The target is the predicted N-acetyltransferase YhbS from Litoreibacter.

Target sequence: MSAVFKAAPDYDPSALLTLIRLAFEEQKGRIDPPSSMNKLRPPDIAAHLAQEMVFVVEQEGAPVACLFGTRKPGALYVSKLSVRPDHRGGGLARALLNAAEGEARVQGLQHLELISRRELTDNHALFRHLGFEKFAEGSHPGYDTVTEFHFRKML

Starting binder sequence: DDEEDEEIVREILEEFEPDDEDDEDLYKRLYNVAVYLVLKRQPRISAEVLRRAKAEFLRRVRRVPPEDLEGRARLALRTIREAAR

Predicted complex (target, then binder):
């Protein structure tokens, strides 16, 4: 298993899509509204790789975990945290988030940010353990109730 | 050249799947397809150029009707070309 690395702009977008879809299956039926991750296409990932950041862990030449990063004013926004189901519990999510933190510090950014669905309480516990704090809430179109929590980690 | 640009526009329209209901998601995905196809031909275009092009596309795309997918594809390609100069 590799150390966490930042993917080159020409990294295989289809391999990342396969990983994301596999990892995403765990959330199926646990969140409302359902995720729009089924709309993600290889060109979307390719464009992200060319313009922003993807942190990756590989095993046997294939991605087993990833985290997307988007630079915002003063912050690194992280999303699409994905770990293959058979690789969970080994600290890969922590390693990816630590790598993103390291990159944000190198770039002089003030904090990390992420959004997590309200229902994913195990993920919230992980983020709090890593020093993230909830700072806002949001709702999807058509919902009058909170559907997602906004977390940040001050650097 | 003009012939390469026409080919790219055609490929954007063939690759793009306009199945989103939200117009904002639709034109952002169209831009991603344009980036993908241009990078196949010009893999050394920098991230900064592509981010500048995206900002210009997003500013101008609302002046092109959503049903004019070809016009939006041409705008996406034009903004990338302009930013790369």
């Amino acid at each position: 298993m590799s150390a966490v690395f930042k993917a080159a702009p020409d990294y295989d977008p289809s391999a990342l899509l396969t990983l994301i879809r596999l990892a995403f299956e765990e959330q199926k039926g646990r969140i409302d509204p359902p995720s729009s991750m089924n709309k993600l296409r290889p060109p979307d990932i390719a464009a992200h790789l060319a313009q922003e950041m993807v942190f990756v862990v590989e095993q046997e030449g294939a991605p087993v975990a990833c985290l997307f990063g988007t630079r915002k004013p003063g912050a690194l926004y992280v999303s699409k945290l994905s770990v293959r189901p058979d690789h969970r519990g080994g600290g890969l999510a922590r390693a990816l988030l630590n790598a993103a933190e390291g990159e944000a510090r190198v770039q002089g950014l003030q904090h990390l940010e992420l959004i997590s669905r309200r229902e994913l309480t195990d993920n919230h516990a992980l983020f709090r353990h890593l020093g993230f704090e909830k700072f806002a809430e949001g709702s999807h179109p058509g919902y009058d109730t909170v559907t997602e929590f906004h977390f940040r980690k001050m650097l | 050249d003009d012939e390469e640009d026409e080919e790219i526009v055609r490929e954007i329209l063939e690759e793009f799947e306009p199945d989103d209901e939200d117009d904002e998601d639709l034109y952002k995905r169209l831009y991603n397809v344009a980036v993908y196809l241009v990078l196949k031909r010009q893999p050394r275009i920098s991230a900064e150029v592509l981010r500048r092009a995206k900002a210009e596309f997003l500013r101008r795309v609302r002046r092109v009707p959503p049903e004019d997918l070809e016009g939006r594809a041409r705008l996406a390609l034009r903004t990338i070309r302009e930013a790369a100069r």

All structures and binding outcomes described here come from computation, and none has been measured in an experiment.

## Variant 1: position 32

The predicted effect of mutating the binder's N to V at position 32 is severely detrimental. In the starting design, N32 sits in the second helix, hydrogen bonds to target D44 and packs against target D44 and A47. Valine has no polar group to offer the aspartate, which may explain why the variant cannot be placed reliably on the target. The starting design remains the incumbent, the best design so far and the one to which the next mutation is applied.

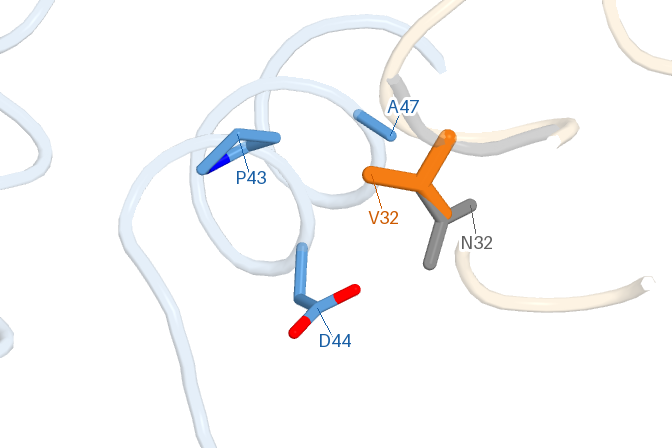
N to V at binder position 32, overlaid on the earlier pose near target P43, D44 and A47, with the old side chain gray, the new one orange and target residues blue. In every panel, a dashed line is a polar contact in that particular model; the text follows the consensus of the predictions, so the two can differ.

## Variant 2: position 51

With R to H at position 51, in the binder's third helix, the modelled hold on the target is essentially unchanged. R51 hydrogen bonds to the backbone of target Q51. Histidine keeps that bond and also packs against the glutamine, suggesting that the bond matters more than arginine's length or full positive charge. With no clear gain, the incumbent keeps R51.

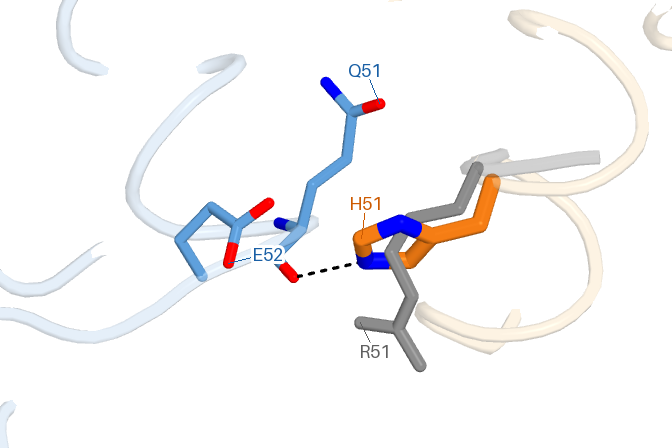
R to H at binder position 51, beside target Q51 and E52.

## Variant 3: position 50

It seems from the prediction that L to I at position 50 is highly unfavorable to binding. L50, in the binder's third helix, packs against target A50 and Q51. Isoleucine retains only the Q51 contact, and new packing between binder R51 and target Q51 does not compensate. The two side chains are the same size, but isoleucine branches closer to the backbone, so shape is the likely problem. L50 stays.

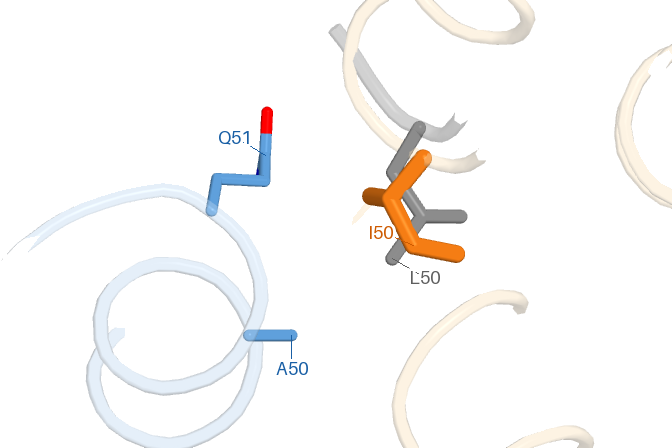
L to I at binder position 50, with target A50 and Q51.

## Variant 4: position 31

With Y to V at position 31, predicted binding comes out far weaker than for the incumbent, and no dependable pose emerges. Y31, in the binder's second helix, only grazes target Q51, so lost contacts hardly explain the result. One possibility is that the short, beta-branched valine supports this helix poorly. The mutation is dropped.

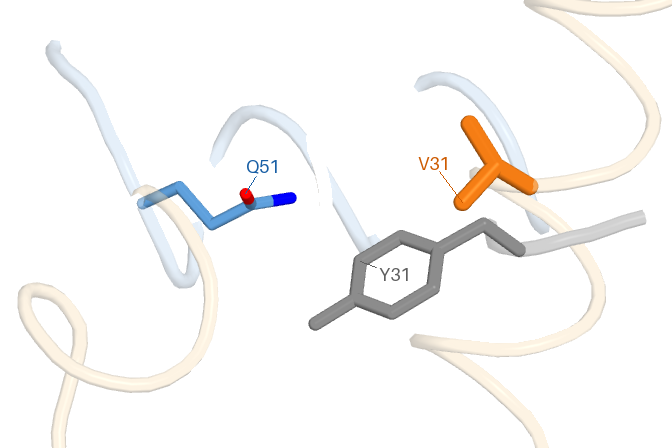
Y to V at binder position 31, near target Q51.

## Variant 5: position 50

Once L to V at position 50 is introduced, the computed interaction between binder and target weakens sharply. The leucine's packing against target A50 and Q51 gives way to a complex with no trustworthy arrangement. Valine branches early, as isoleucine does, and is smaller still. Together, the two variants suggest that hydrophobicity is not enough here and that leucine's shape is needed to reach both target residues. The incumbent stands.

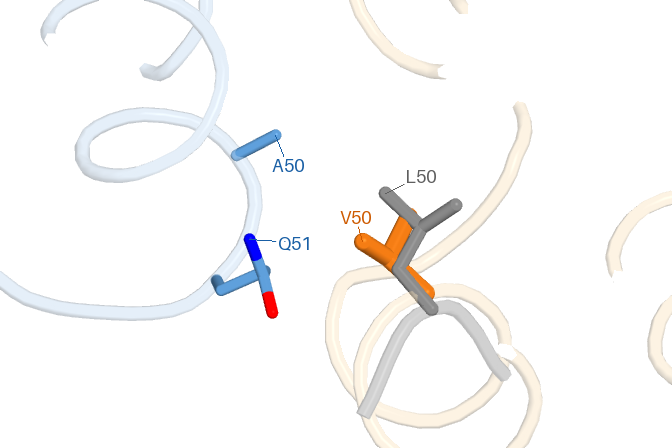
L to V at binder position 50, with target A50 and Q51.

## Variant 6: positions 36 and 47

The combined effect of Y to R at position 36 and A to L at position 47 on predicted binding is strongly detrimental. In the incumbent, binder Y36 in the second helix lies against target P43 and A46, while binder A47 in the third helix packs against target Q51. The variant has no reliable pose. Arginine may be a poor partner for a nonpolar patch, or leucine may crowd a space that suits alanine, but the two cannot be separated. Neither is kept.

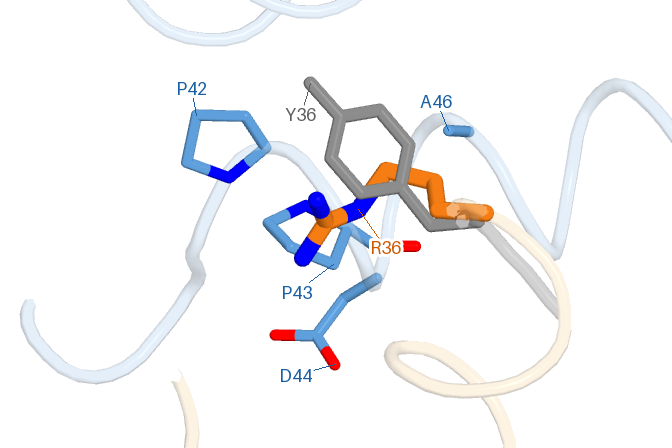
Y to R at binder position 36, overlaid on the earlier pose near target P42, P43, D44 and A46.

## Variant 7: position 47

With A to S at position 47 alone, the binder's predicted hold on the target loosens greatly. The alanine's methyl group packs against target Q51, whereas the serine variant settles into no clear binding mode. Serine adds only a hydroxyl, but it is more polar and less favorable in a helix. The result suggests that this position prefers a small, nonpolar side chain, and binder A47 is retained.

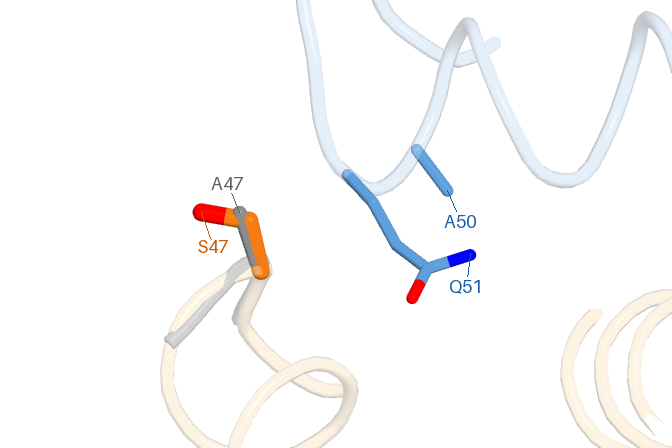
A to S at binder position 47, beside target A50 and Q51.

## Variant 8: positions 17 and 51

Placed together in the incumbent, E to K at position 17 and R to S at position 51 appear very unfavorable to modelled binding. The variant's position on the target is uncertain. Binder E17 lies in a loop with no lasting target contact, while binder R51 bonds to the backbone of target Q51. Serine may be too short to make that bond, although the charge reversal at position 17 could also contribute. Both mutations are discarded.

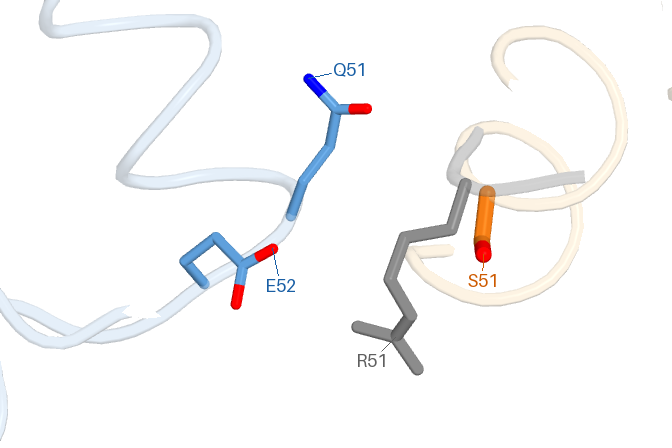
R to S at binder position 51, near target Q51 and E52.

## Variant 9: positions 15 and 36

With E to P at position 15 and Y to H at position 36, computed binding comes out much weaker than for the incumbent, with no credible pose. Binder E15 only brushes target P43, but it belongs to the first helix, which proline could distort. Histidine is smaller and more polar than binder Y36 and may cover target P43 and A46 less well. Either mutation could be responsible, and neither is carried forward.

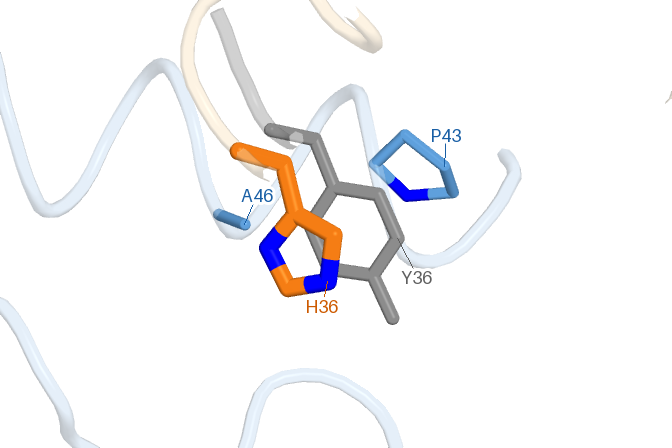
Y to H at binder position 36, with target P43 and A46.

## Variant 10: position 51

Once R to A at position 51 is introduced, the predicted interaction weakens drastically, and the binder has no well-defined place on the target. Alanine's side chain cannot form the hydrogen bond that arginine and histidine both make to the backbone of target Q51. This mutation stands alone, so it supports the importance of that bond more directly than the paired serine mutation does. R51 stays.

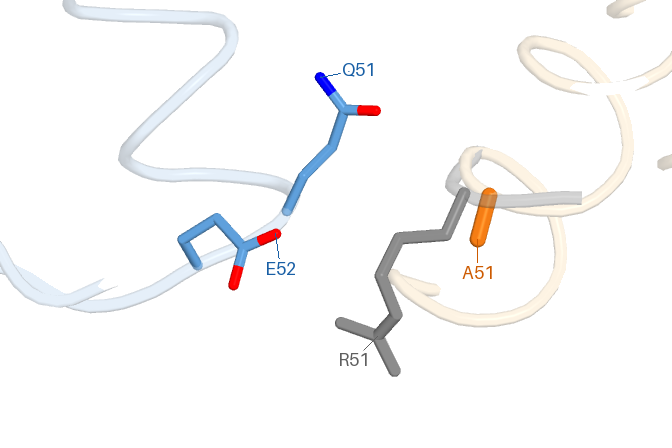
R to A at binder position 51, near target Q51 and E52.

## Variant 11: position 39

The effect of L to F at position 39 on predicted binding is favorable. L39, in the binder's second helix, makes only marginal contact with target A50. Phenylalanine packs against that alanine and also reaches P9, in a target loop. Its broad ring probably covers nonpolar surface that leucine leaves unused, and proline is a common packing partner for aromatic rings. This variant becomes the incumbent.

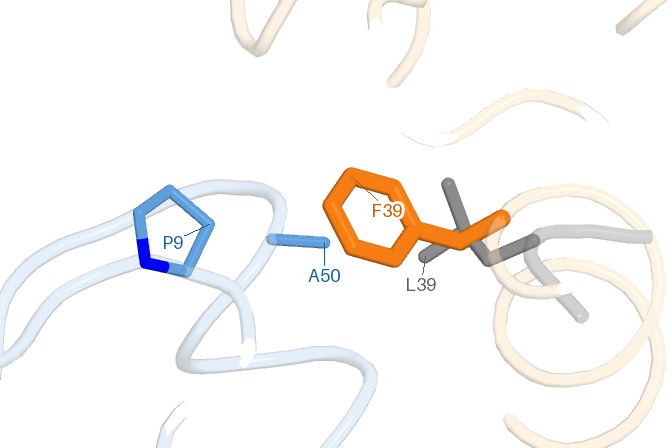
L to F at binder position 39, with target P9 and A50.

## Variant 12: positions 33 and 51

With V to E at position 33 and R to E at position 51, the modelled hold on the target loosens severely, leaving no convincing pose. Binder V33, in the second helix, packs against target P43, a poor partner for a charged group. Binder R51 lies near the like-charged target R71, so glutamate might seem attractive there. However, its carboxylate normally cannot donate a hydrogen bond as arginine does to the backbone of target Q51. The loss cannot be assigned to either mutation alone, and both are dropped.

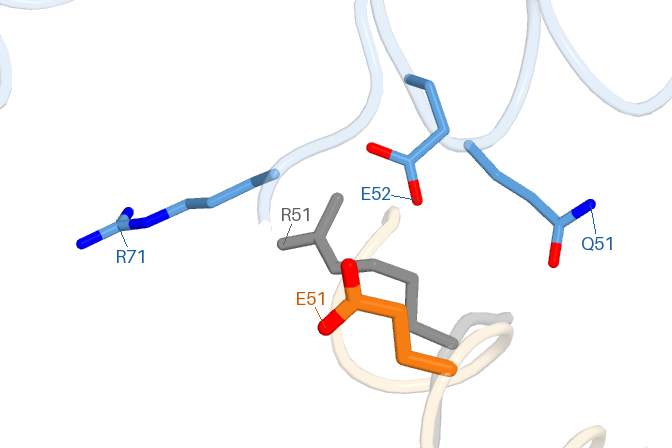
R to E at binder position 51, near target Q51, E52 and R71.

## Variant 13: position 21

It seems that E to R at position 21, when placed in the incumbent, is unfavorable to predicted binding. E21 sits in a binder loop and packs against target K39, whereas arginine makes no sustained contact with the target. Replacing a negative charge with a positive one beside a lysine plausibly turns attraction into repulsion. E21 is retained.

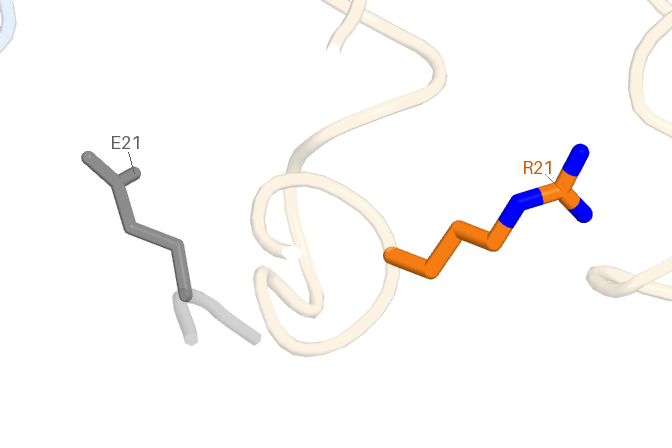
E to R at binder position 21, with the old binder overlaid on the new pose and no target residue close enough to draw.

## Variant 14: position 39

With F to A at position 39, predicted binding comes out weaker than for the incumbent. Alanine loses the ring's contacts with target P9 and A50, and binder E21 also stops packing against target K39. The comparison of alanine, leucine and phenylalanine suggests that this position rewards a side chain large enough to reach both P9 and A50 on the target. F39 stays.

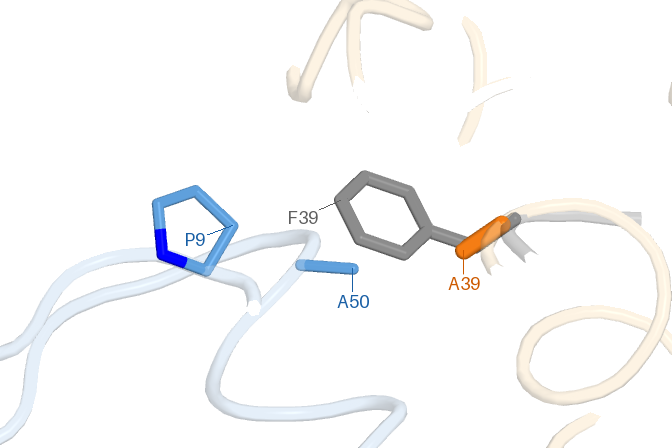
F to A at binder position 39, with target P9 and A50.

## Variant 15: position 51

Once R to Y at position 51 is introduced, the computed interaction weakens substantially. Tyrosine only skims target Q51, E52 and R71, and the hydrogen bond to the target's backbone disappears, as does the packing of binder E21 against target K39. Tyrosine can donate a hydrogen bond, but its long, rigid side chain apparently puts the donor in the wrong place. Removing the positive charge near target R71 does not make up for this, and the incumbent keeps R51.

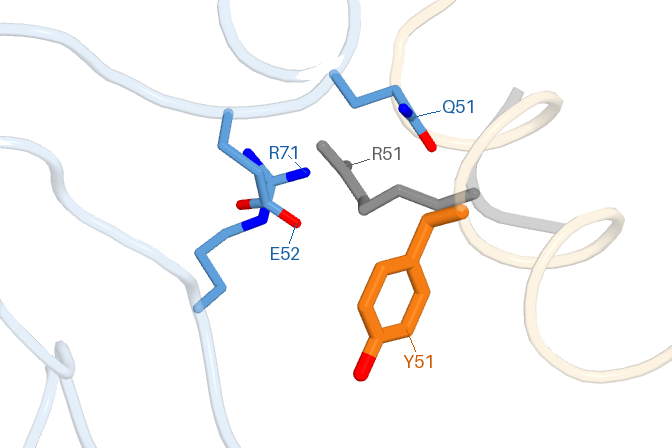
R to Y at binder position 51, near target Q51, E52 and R71.

## Variant 16: position 29

The predicted effect of R to K at position 29, in the binder's second helix, is favorable. In the starting design, R29 hydrogen bonds to the backbone of target K39 and forms a salt bridge with target D44, but in the incumbent it scarcely meets either. Lysine restores both interactions. The charge is the same, so the gain probably reflects how well its compact amino group fits between the two partners. This variant, carrying K29 and F39, becomes the incumbent.

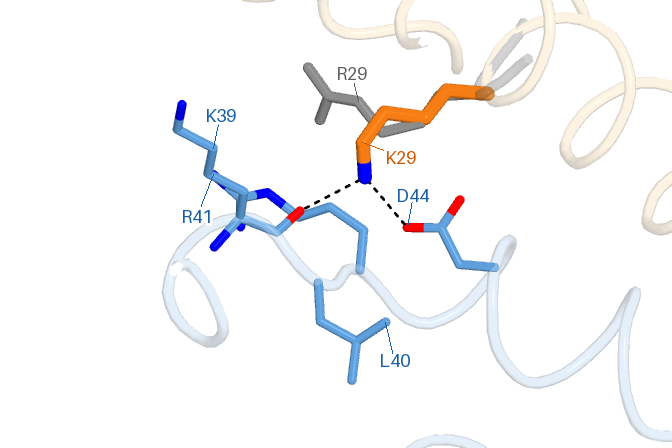
R to K at binder position 29, with target K39, L40, R41 and D44.

## Variant 17: position 54

With K to L at position 54, the binder's predicted hold on the target loosens dramatically, and its placement becomes unreliable. K54, in the binder's third helix, has only a glancing contact with target Q51, so the contacts do not account for a loss this large. The mutation is not kept.

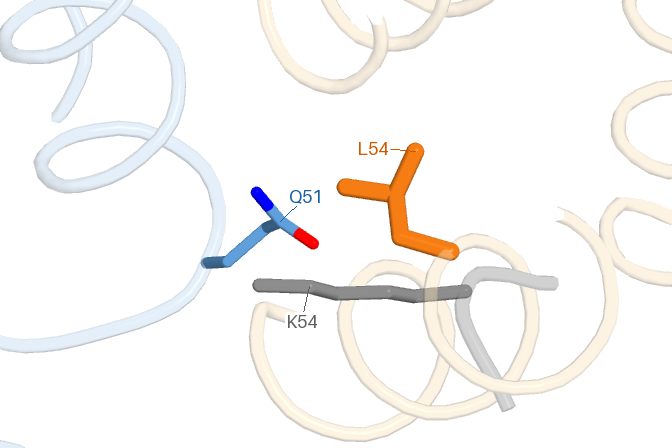
K to L at binder position 54, overlaid on the earlier pose near target Q51.

## Variant 18: positions 31 and 36

Placed together in the incumbent, Y to M at position 31 and Y to M at position 36 appear favorable to predicted binding. Binder M31 gives up the tyrosine's faint contact with target Q51, while binder M36 preserves the packing against target P43 and A46. Elsewhere, binder V35 gains packing against target Q51, and the backbone of binder L50 gains a hydrogen bond to it. Binder E21 loses its packing and the salt bridge it makes in the incumbent with target K39.

Flexible, helix-friendly methionines may let the binder settle closer to target Q51, which would also fit the poor showing of valine at position 31. Neither mutation can be credited alone, and both are carried forward.

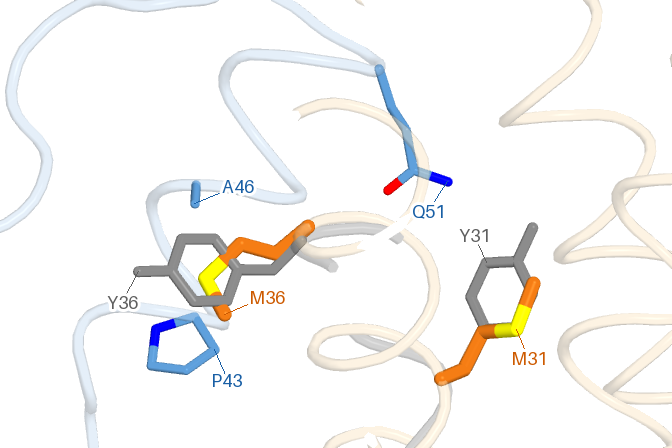
Y to M at binder positions 31 and 36, with target P43, A46 and Q51.

## The resulting design

The best design overall carries R to K at position 29, Y to M at positions 31 and 36, and L to F at position 39, all in the second helix. Its interface is modelled with confidence, and its predicted binding is far better than that of the starting design.

Final binder sequence: DDEEDEEIVREILEEFEPDDEDDEDLYKKLMNVAVMLVFKRQPRISAEVLRRAKAEFLRRVRRVPPEDLEGRARLALRTIREAAR

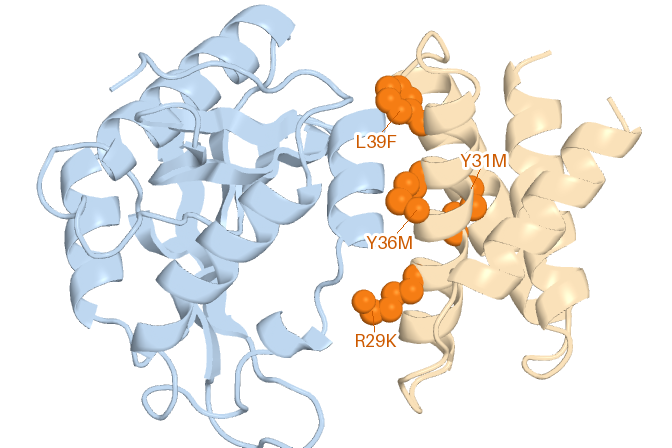
The final complex, with the target pale blue, the binder pale orange and the side chains that differ from the start shown as orange spheres.

## What the target wants

The predictions favor a binder that lays nonpolar side chains along the target helix from P43 to Q51. Binder V33 and M36 cover target P43, with M36 also reaching A46, and binder V35 meets target A47 and Q51. A large aromatic at binder position 39 spans target P9, D10 and A50. Near target Q51, the preferred fit is precise: alanine at binder position 47 and leucine at 50.

Well-placed polar groups complete the modelled interface. Binder N32 and K29 both engage target D44, and K29 also bonds to the backbone of target K39. Arginine or histidine at binder position 51 bonds to the backbone of target Q51. An acidic binder loop complements the target's basic residues, with D19 pairing with target R41 and D20 with target K39.

In the binder, the predictions argue against valine at positions 31 and 32, beta-branched residues at 50, serine at 47, alanine at 39, arginine at 21, and side chains at 51 that lose the hydrogen bond. They also favor keeping K54, a reminder that a residue with little target contact is not always free to change.